# Fitting a nanobody to DsrE, swap by swap

How do you cover a greasy patch that has charged side chains all around it? That is the problem at this site on sulfur reduction protein DsrE from Nitrospirota, where leucines and phenylalanines lie beside acidic residues and arginines. Burying hydrocarbon generally pays, but any charge that loses its water needs a new partner.

Target sequence: MSRYLVVASRDIAEYKGGDSLFDLSESLGKNQGNVFLFLVENGVLCARENSHFSSRMTDLASVGIQILADDVSCRARGIRRLTPGVHFSGMDELADAIGLGFDNIYWY

Starting nanobody (VHH): QVQLVESGGGVVQPGRSLRLSCAASGFTESIRKAGWYRQAPGKQRELVASILINYGVINYADSVKGRFTISRDNSKNTMYLQMNSLKPEDTAVYYCATKESSYLTGTDSDHWGQGTQVTVSS

Here is the predicted structure of the unmutated complex.
């Protein structure tokens, strides 16, 4: 079964490739596969409850994308509540999951 | 604040099956990882099976792979361990355990049940 990991470390609002990241994730989620979107560092900013991107994040979750935000990155930025459909995770959990293998890993 | 209660242990003959249950109560935020551990008399506690909740990834000890199956009830705070083809060396106290993260305090905490005895004897 196909497993895709997308790691986003930069604030979506601040770089040109942000929409492409969401579009790729959505396309993979709609067509098949287990898609995991892991947000780390400034990448967690878009997942704040009631952020400018909350609607887009909810749409991604509705097509089955597992959206995960690094807890340490969130705590460092004062993020205590996430958009519905996004869950806290950690780098230790990600490392364990990577050890089991993904068909593709996309680093942004 | 998470409390875990195991059940389903007992005494069985080799080759038989048992199903353990772990009911969680007092759950507050999120559990990152859950699993089953066991400890035989005079031995160190060892991992039997675990699941990474966010990824749905399951890990088994080599000694139980193919014989034991971990699962969760999506509608409940209950985790199961189906133990088939039991052997005398599976005799142990079985514990369920969870790792929970508190995003407000920045601390992780482990929670353990009291354990349930499984005895496999001829």

Every structure and binding outcome here is a computational prediction, with nothing measured. Numbering runs sequentially along each chain and follows no antibody scheme.

At the start, the binder's CDR2 covers the hydrophobic patch, with Y55 against target F36, L68, L94 and A97. CDR1 and CDR3 face target D71, D92 and E93, and binder Y103 rests on target F88. Each candidate is compared with the template, meaning the best design so far.

## 1. G to E at position 106

According to the prediction, the variant with G to E at position 106 binds about as well as the template. Like glycine, this CDR3 glutamate only grazes target R75, so the opposite charges yield no salt bridge. The template keeps glycine.

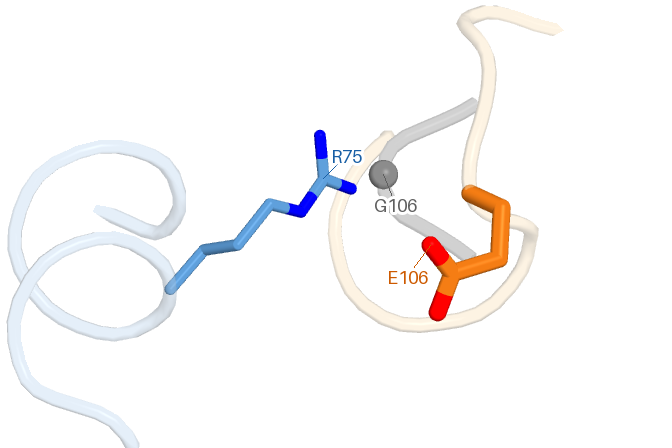
G to E at position 106 near target R75, with the old side chain gray, the new one orange and target residues blue. The close-ups each come from a single predicted structure, whose polar contacts are dashed; some don't hold up in repeat predictions, and the text doesn't count them.

## 2. R to H at position 32

The swap modeled here is R to H at position 32, and it appears to enhance binding greatly. This CDR1 arginine forms salt bridges with target D71 and E93, whereas histidine simply leans on E93. Meanwhile, binder Y55 gains a hydrogen bond to target S89, binder L52 and N59 reach target A97 and L100 respectively, and binder D108 no longer sits near the like charge of target D71.

A compact ring may let the whole interface seat better, outweighing the lost bridges. This becomes the template.

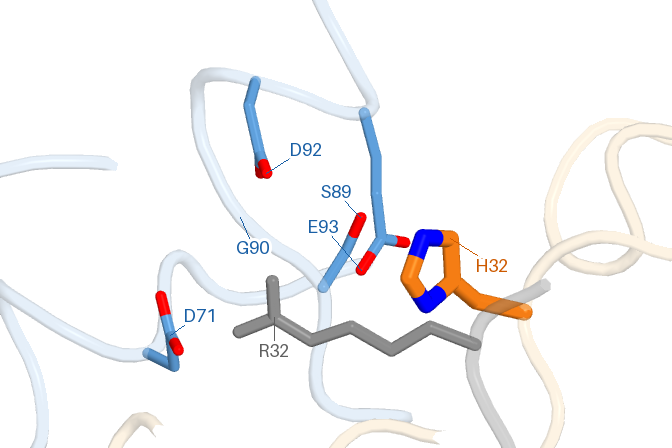
R to H at position 32, with target D71, S89, D92 and E93.

## 3. G to Q at position 56

Checked in silico, G to Q at position 56 looks like an upgrade. The CDR2 glycine has no steady partner, while glutamine brushes target R3 and Q66, and binder L52 picks up target L100. These light contacts only partly explain the gain. The swap carries forward.

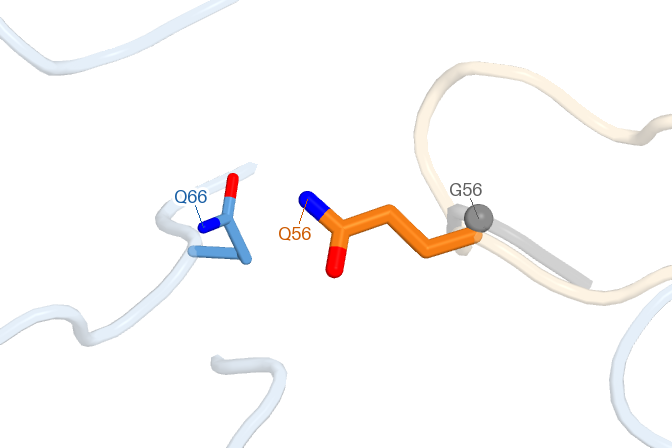
G to Q at position 56, beside target Q66.

## 4. Swaps at 56, 101 and 102

Together, Q to L at position 56, S to R at position 101 and S to N at position 102 are a predicted gain for binding. Leucine turns a glancing touch into packing against target F36 and Q66, with a backbone hydrogen bond to target R3. In CDR3, where serine only skimmed target E93, R101 forms salt bridges with target D71, D92 and E93. Position 102 still has no steady contact, and binder N54 loses its hydrogen bond to the target F88 backbone.

Hydrophobic burial and charge pairing are both plausible causes, though neither is isolated. All three swaps enter the template.

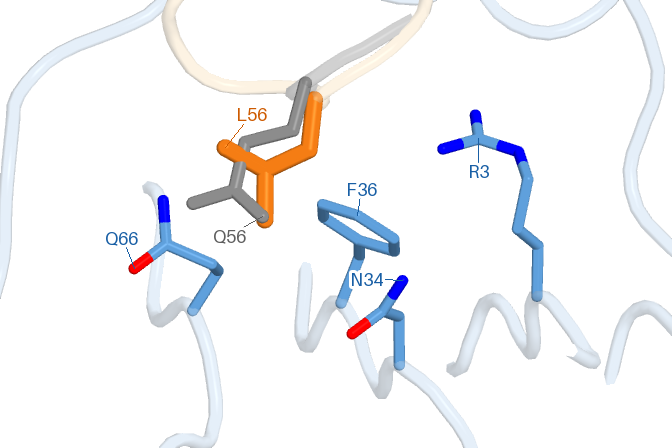
Q to L at position 56, with target R3, N34, F36 and Q66.

## 5. Y to I at position 103

Swapping Y to I at position 103 is expected to leave a much weaker binder. This CDR3 tyrosine lies against target D71, F88, S89 and E93 and hydrogen-bonds to E93. Isoleucine retains only F88 and the backbone hydrogen bond to target R75, and binder R101 loses its bridge to target E93. Hydrophobicity alone seems unable to replace a long ring with a polar tip. Tyrosine stays.

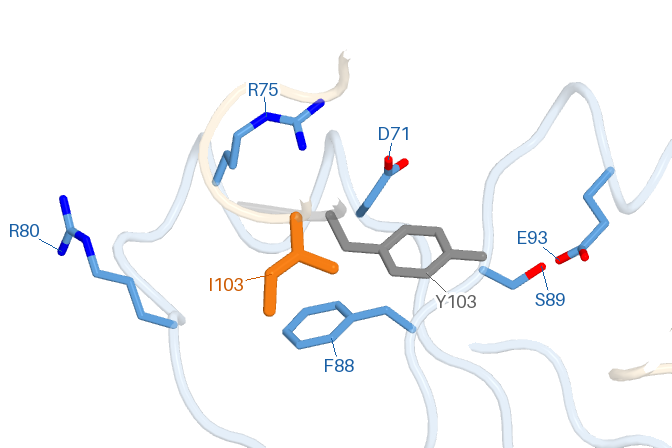
Y to I at position 103, with target D71, R75, F88, S89 and E93.

## 6. Swaps at 55, 56 and 103

With Y to I at position 55, L to I at position 56 and Y to R at position 103, the prediction is far worse binding than the template's. The variant cannot be placed reliably on the target, so its contacts are unknown. Removing both broadly engaged tyrosines is a likely cause, but the blame cannot be divided. The template stands.

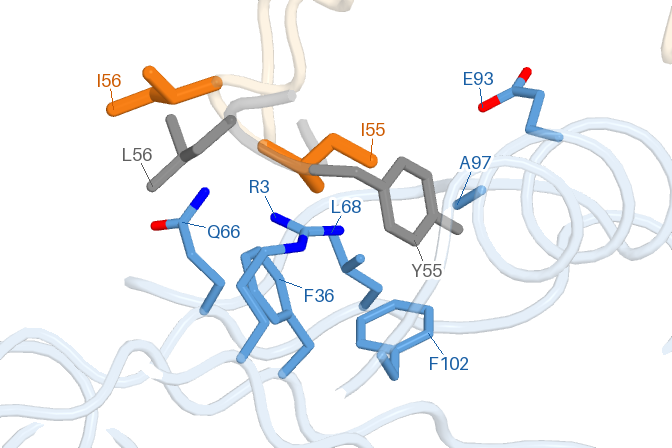
Y to I at position 55 and L to I at position 56, laid onto the earlier design's pose near target R3, F36, Q66 and L68.

## 7. Swaps at 103, 104 and 105

This model combines Y to K at position 103, L to D at position 104 and T to Y at position 105, and binding appears severely impaired. Lysine merely skims target R80, R81 and F88, and aspartate gives up leucine's packing against target R80 and F88. The new Y105 meets target R80 and bonds through its backbone to target R75, apparently too little to repay the loosened grip around F88. None is kept.

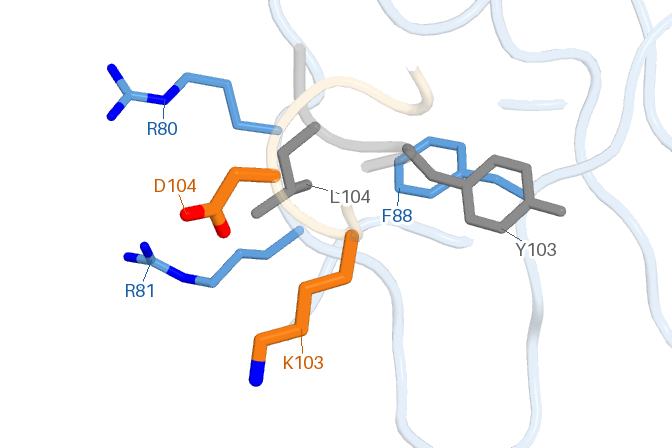
Y to K at position 103 and L to D at position 104 near target R80, R81 and F88, with the old binder laid onto the new pose.

## 8. H to Y at position 32

In silico, H to Y at position 32 looks like a wash. Either ring rests on target E93, suggesting that histidine is not uniquely suited here. Binder L52 loses target L100 and binder R101 loses its bridge to target D71, without evident cost. Histidine stays.

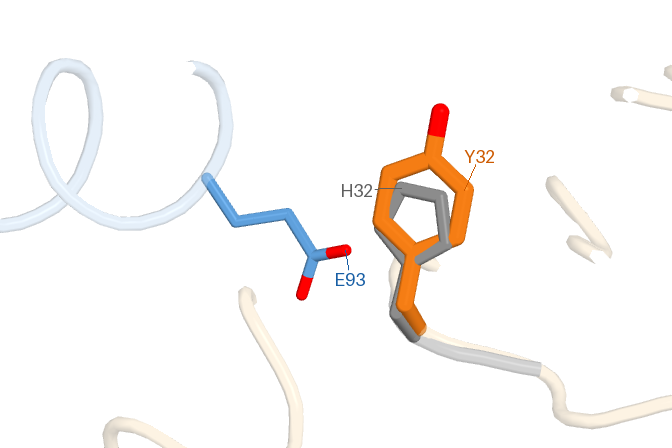
H to Y at position 32, beside target E93.

## 9. Swaps at 54, 101 and 105

The combination of N to W at position 54, R to Y at position 101 and T to D at position 105 is a computed loss for binding. Tryptophan keeps target L68 and adds target H87 and a backbone hydrogen bond to target Q66. Y101 trades arginine's salt bridges for a hydrogen bond to target D71, while position 105 still only grazes target R75. Losing the positive charge beside the acids is one plausible cause. The template is unchanged.

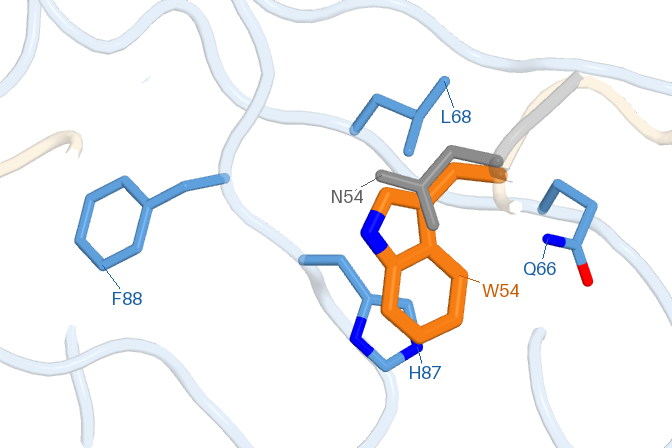
N to W at position 54, with target Q66, L68, H87 and F88.

## 10. Y to L at position 55

Swapping Y to L at position 55 is predicted to leave an about equally good binder. Leucine loses the hydrogen bond to target S89, but keeps tyrosine's packing partners and adds target F38 and F102. This pocket seems to care more about hydrophobic filling than about a ring or hydroxyl. The template retains tyrosine.

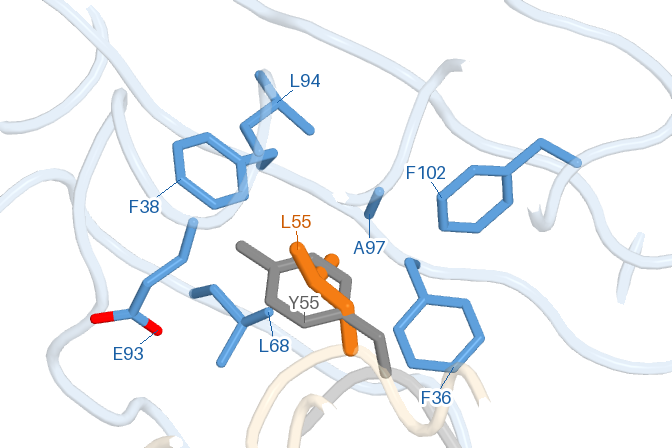
Y to L at position 55, among target F36, F38, L68, L94, A97 and F102.

## 11. G to S at position 106

By prediction, the candidate with G to S at position 106 binds much as the template does. Serine hydrogen-bonds to target D71 and R75, which glycine hardly reaches. However, binder R101, Y103 and L104 lose their respective links to target E93, R75 and F88, so the gains and losses may cancel. Glycine remains.

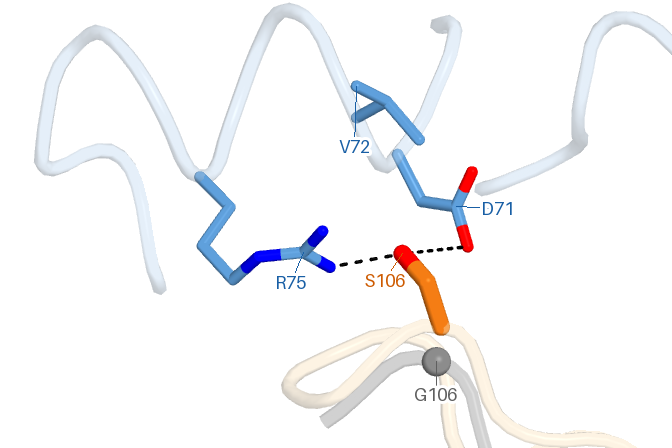
G to S at position 106, with target D71, V72 and R75.

## 12. Swaps at 32, 101 and 104

Modeled here are H to L at position 32, R to Y at position 101 and L to Q at position 104, which appear to impair binding sharply. L32 still meets target E93 and adds target S89. Y101 lies against target D71 and F88 with no salt bridges, and Q104 loses leucine's hold on target R80 and F88. Giving up charge pairing and CDR3 packing together probably explains much of the drop. The template holds.

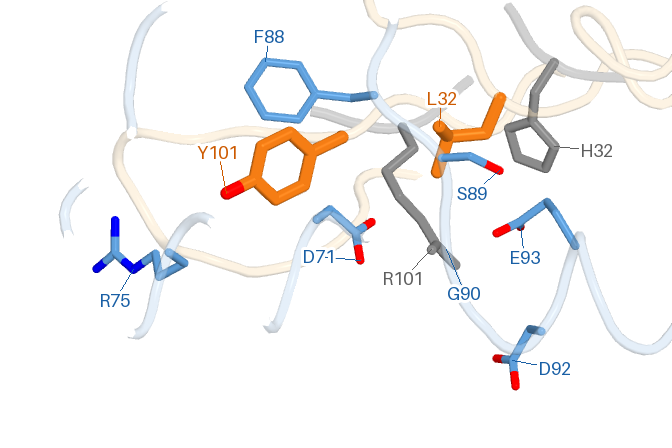
R to Y at position 101 and H to L at position 32, with target D71, F88, S89, D92 and E93.

## 13. G to Y at position 106

Checked computationally, G to Y at position 106 looks like a downgrade. The ring adds packing against target D71, V72 and R75, while binder Y103 loses its backbone hydrogen bond to R75. Serine loses that bond too without penalty, so bulk disturbing the loop is a likelier explanation. The swap is dropped.

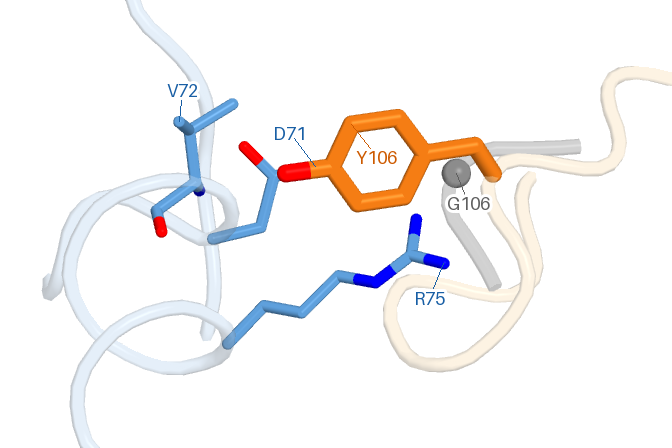
G to Y at position 106, with target D71, V72 and R75.

## 14. Swaps at 54, 55 and 57

N to A at position 54, Y to L at position 55 and V to T at position 57 add up to a predicted loss. Alanine still touches target L68, leucine fills the hydrophobic pocket, and threonine hydrogen-bonds to target R3 where valine leaned on it. Binder L52 loses target L100, and binder R101 its bridge to target D71. Since L55 alone is neutral, suspicion falls on the other swaps or the combination. None carries forward.

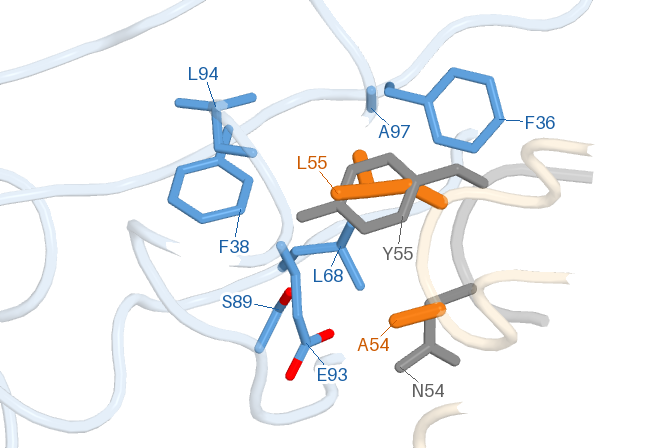
Y to L at position 55 and N to A at position 54, with target F36, F38, L68 and S89.

## 15. Swaps at 32, 52 and 54

Swapping H to R at position 32, L to Y at position 52 and N to A at position 54 is expected to weaken the binder. Arginine adds bridges to target D92 and E93, Y52 keeps target D96 and L100 but loses A97, and alanine stays on target L68. The result fits candidate 2's preference for histidine, though the other swaps may contribute. The template stays.

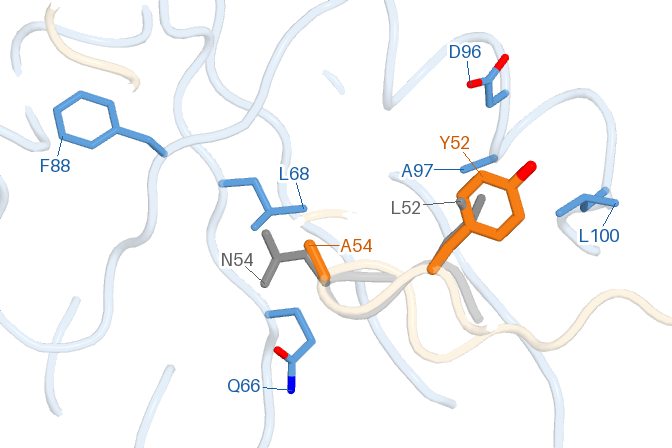
N to A at position 54 and L to Y at position 52, with target L68, D96, A97 and L100.

## 16. V to W at position 57

The prediction has the variant with V to W at position 57 binding worse than the template. Tryptophan keeps valine's contacts with target R3 and L100 and extends to target G101 and F102, but binder L56 comes off target F36. The large ring may gain surface at its neighbor's expense. Valine is retained.

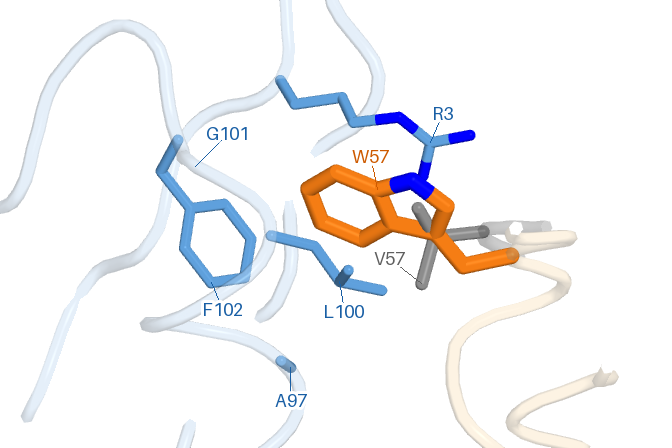
V to W at position 57, with target R3, L100, G101 and F102.

## 17. Swaps at 54, 55 and 105

This model carries N to L at position 54, Y to L at position 55 and T to D at position 105, and binding appears to suffer. L54 keeps target L68 and adds S89, while D105, like threonine, only skims target R75. L55 now misses target F36 and L94, which it reaches as a lone swap, so a less well filled pocket may be responsible. The template is unchanged.

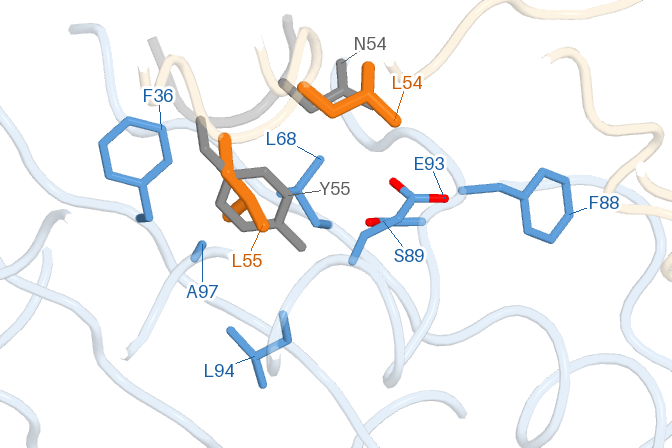
Y to L at position 55 and N to L at position 54, with target F36, L68, S89 and L94.

## 18. N to L at position 54

Run alone in silico, N to L at position 54 looks like a tie. Leucine keeps target L68 and adds target S89 and a backbone hydrogen bond to target Q66, to no clear benefit. Candidate 17's loss therefore seems to come from binder D105 or from combining swaps. Asparagine stays.

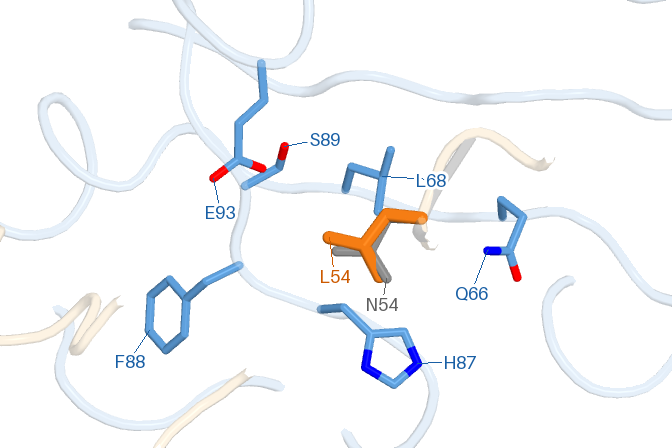
N to L at position 54, with target Q66, L68 and S89.

## 19. T to Q at position 105

T to Q at position 105 is computed to be binding-neutral. Both side chains only brush target R75, which suggests that this CDR3 position is peripheral. The template keeps threonine.

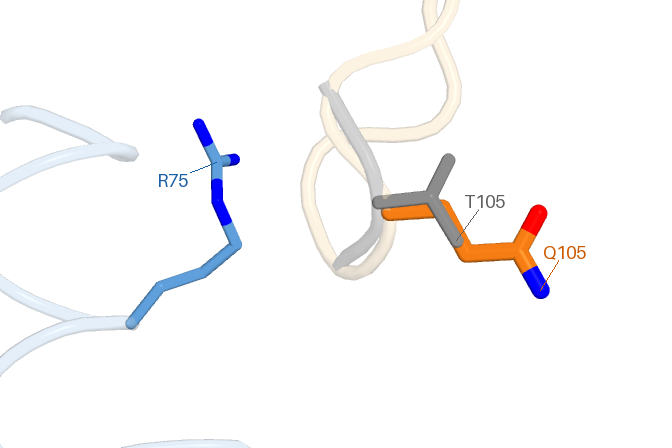
T to Q at position 105, near target R75.

## What this target wants

The best design is candidate 4, predicted to bind far better than the start. It differs from the start by carrying H32, L56, R101 and N102.

Its sequence: QVQLVESGGGVVQPGRSLRLSCAASGFTESIHKAGWYRQAPGKQRELVASILINYLVINYADSVKGRFTISRDNSKNTMYLQMNSLKPEDTAVYYCATKERNYLTGTDSDHWGQGTQVTVSS

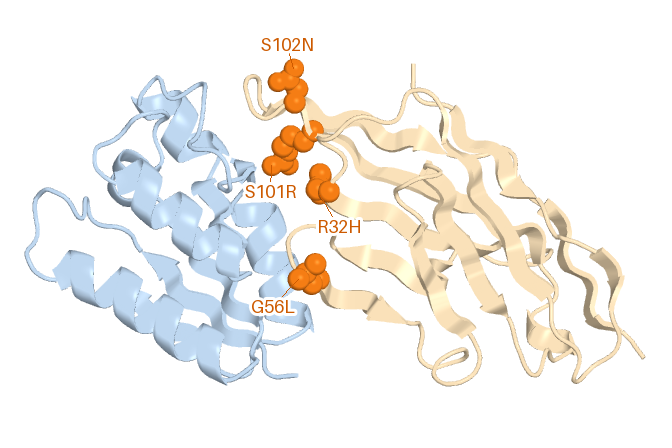
The whole final complex, with the target pale blue, the binder pale orange and side chains that differ from the start as orange spheres.

In CDR2, the predictions favor a close hydrophobic fit: tyrosine or leucine at 55 in the pocket of target F36, L68, L94 and A97, flanked by binder L52, L56 and V57. In CDR3, the clearest preference is tyrosine at 103, spanning target F88 and E93. Arginine at 101 facing the target's acids and leucine at 104 against target R80 and F88 also look favorable, though that evidence comes from combined swaps. In CDR1, position 32 does best with histidine or tyrosine.

The models argue against arginine at 32, large rings at 57 or 106, and replacing binder Y103. Positions 54 and 105 each tolerate a lone swap, but combinations need their own check. Above all, judge a new contact by what it does to its neighbors, because extra salt bridges or surface can accompany weaker predicted binding.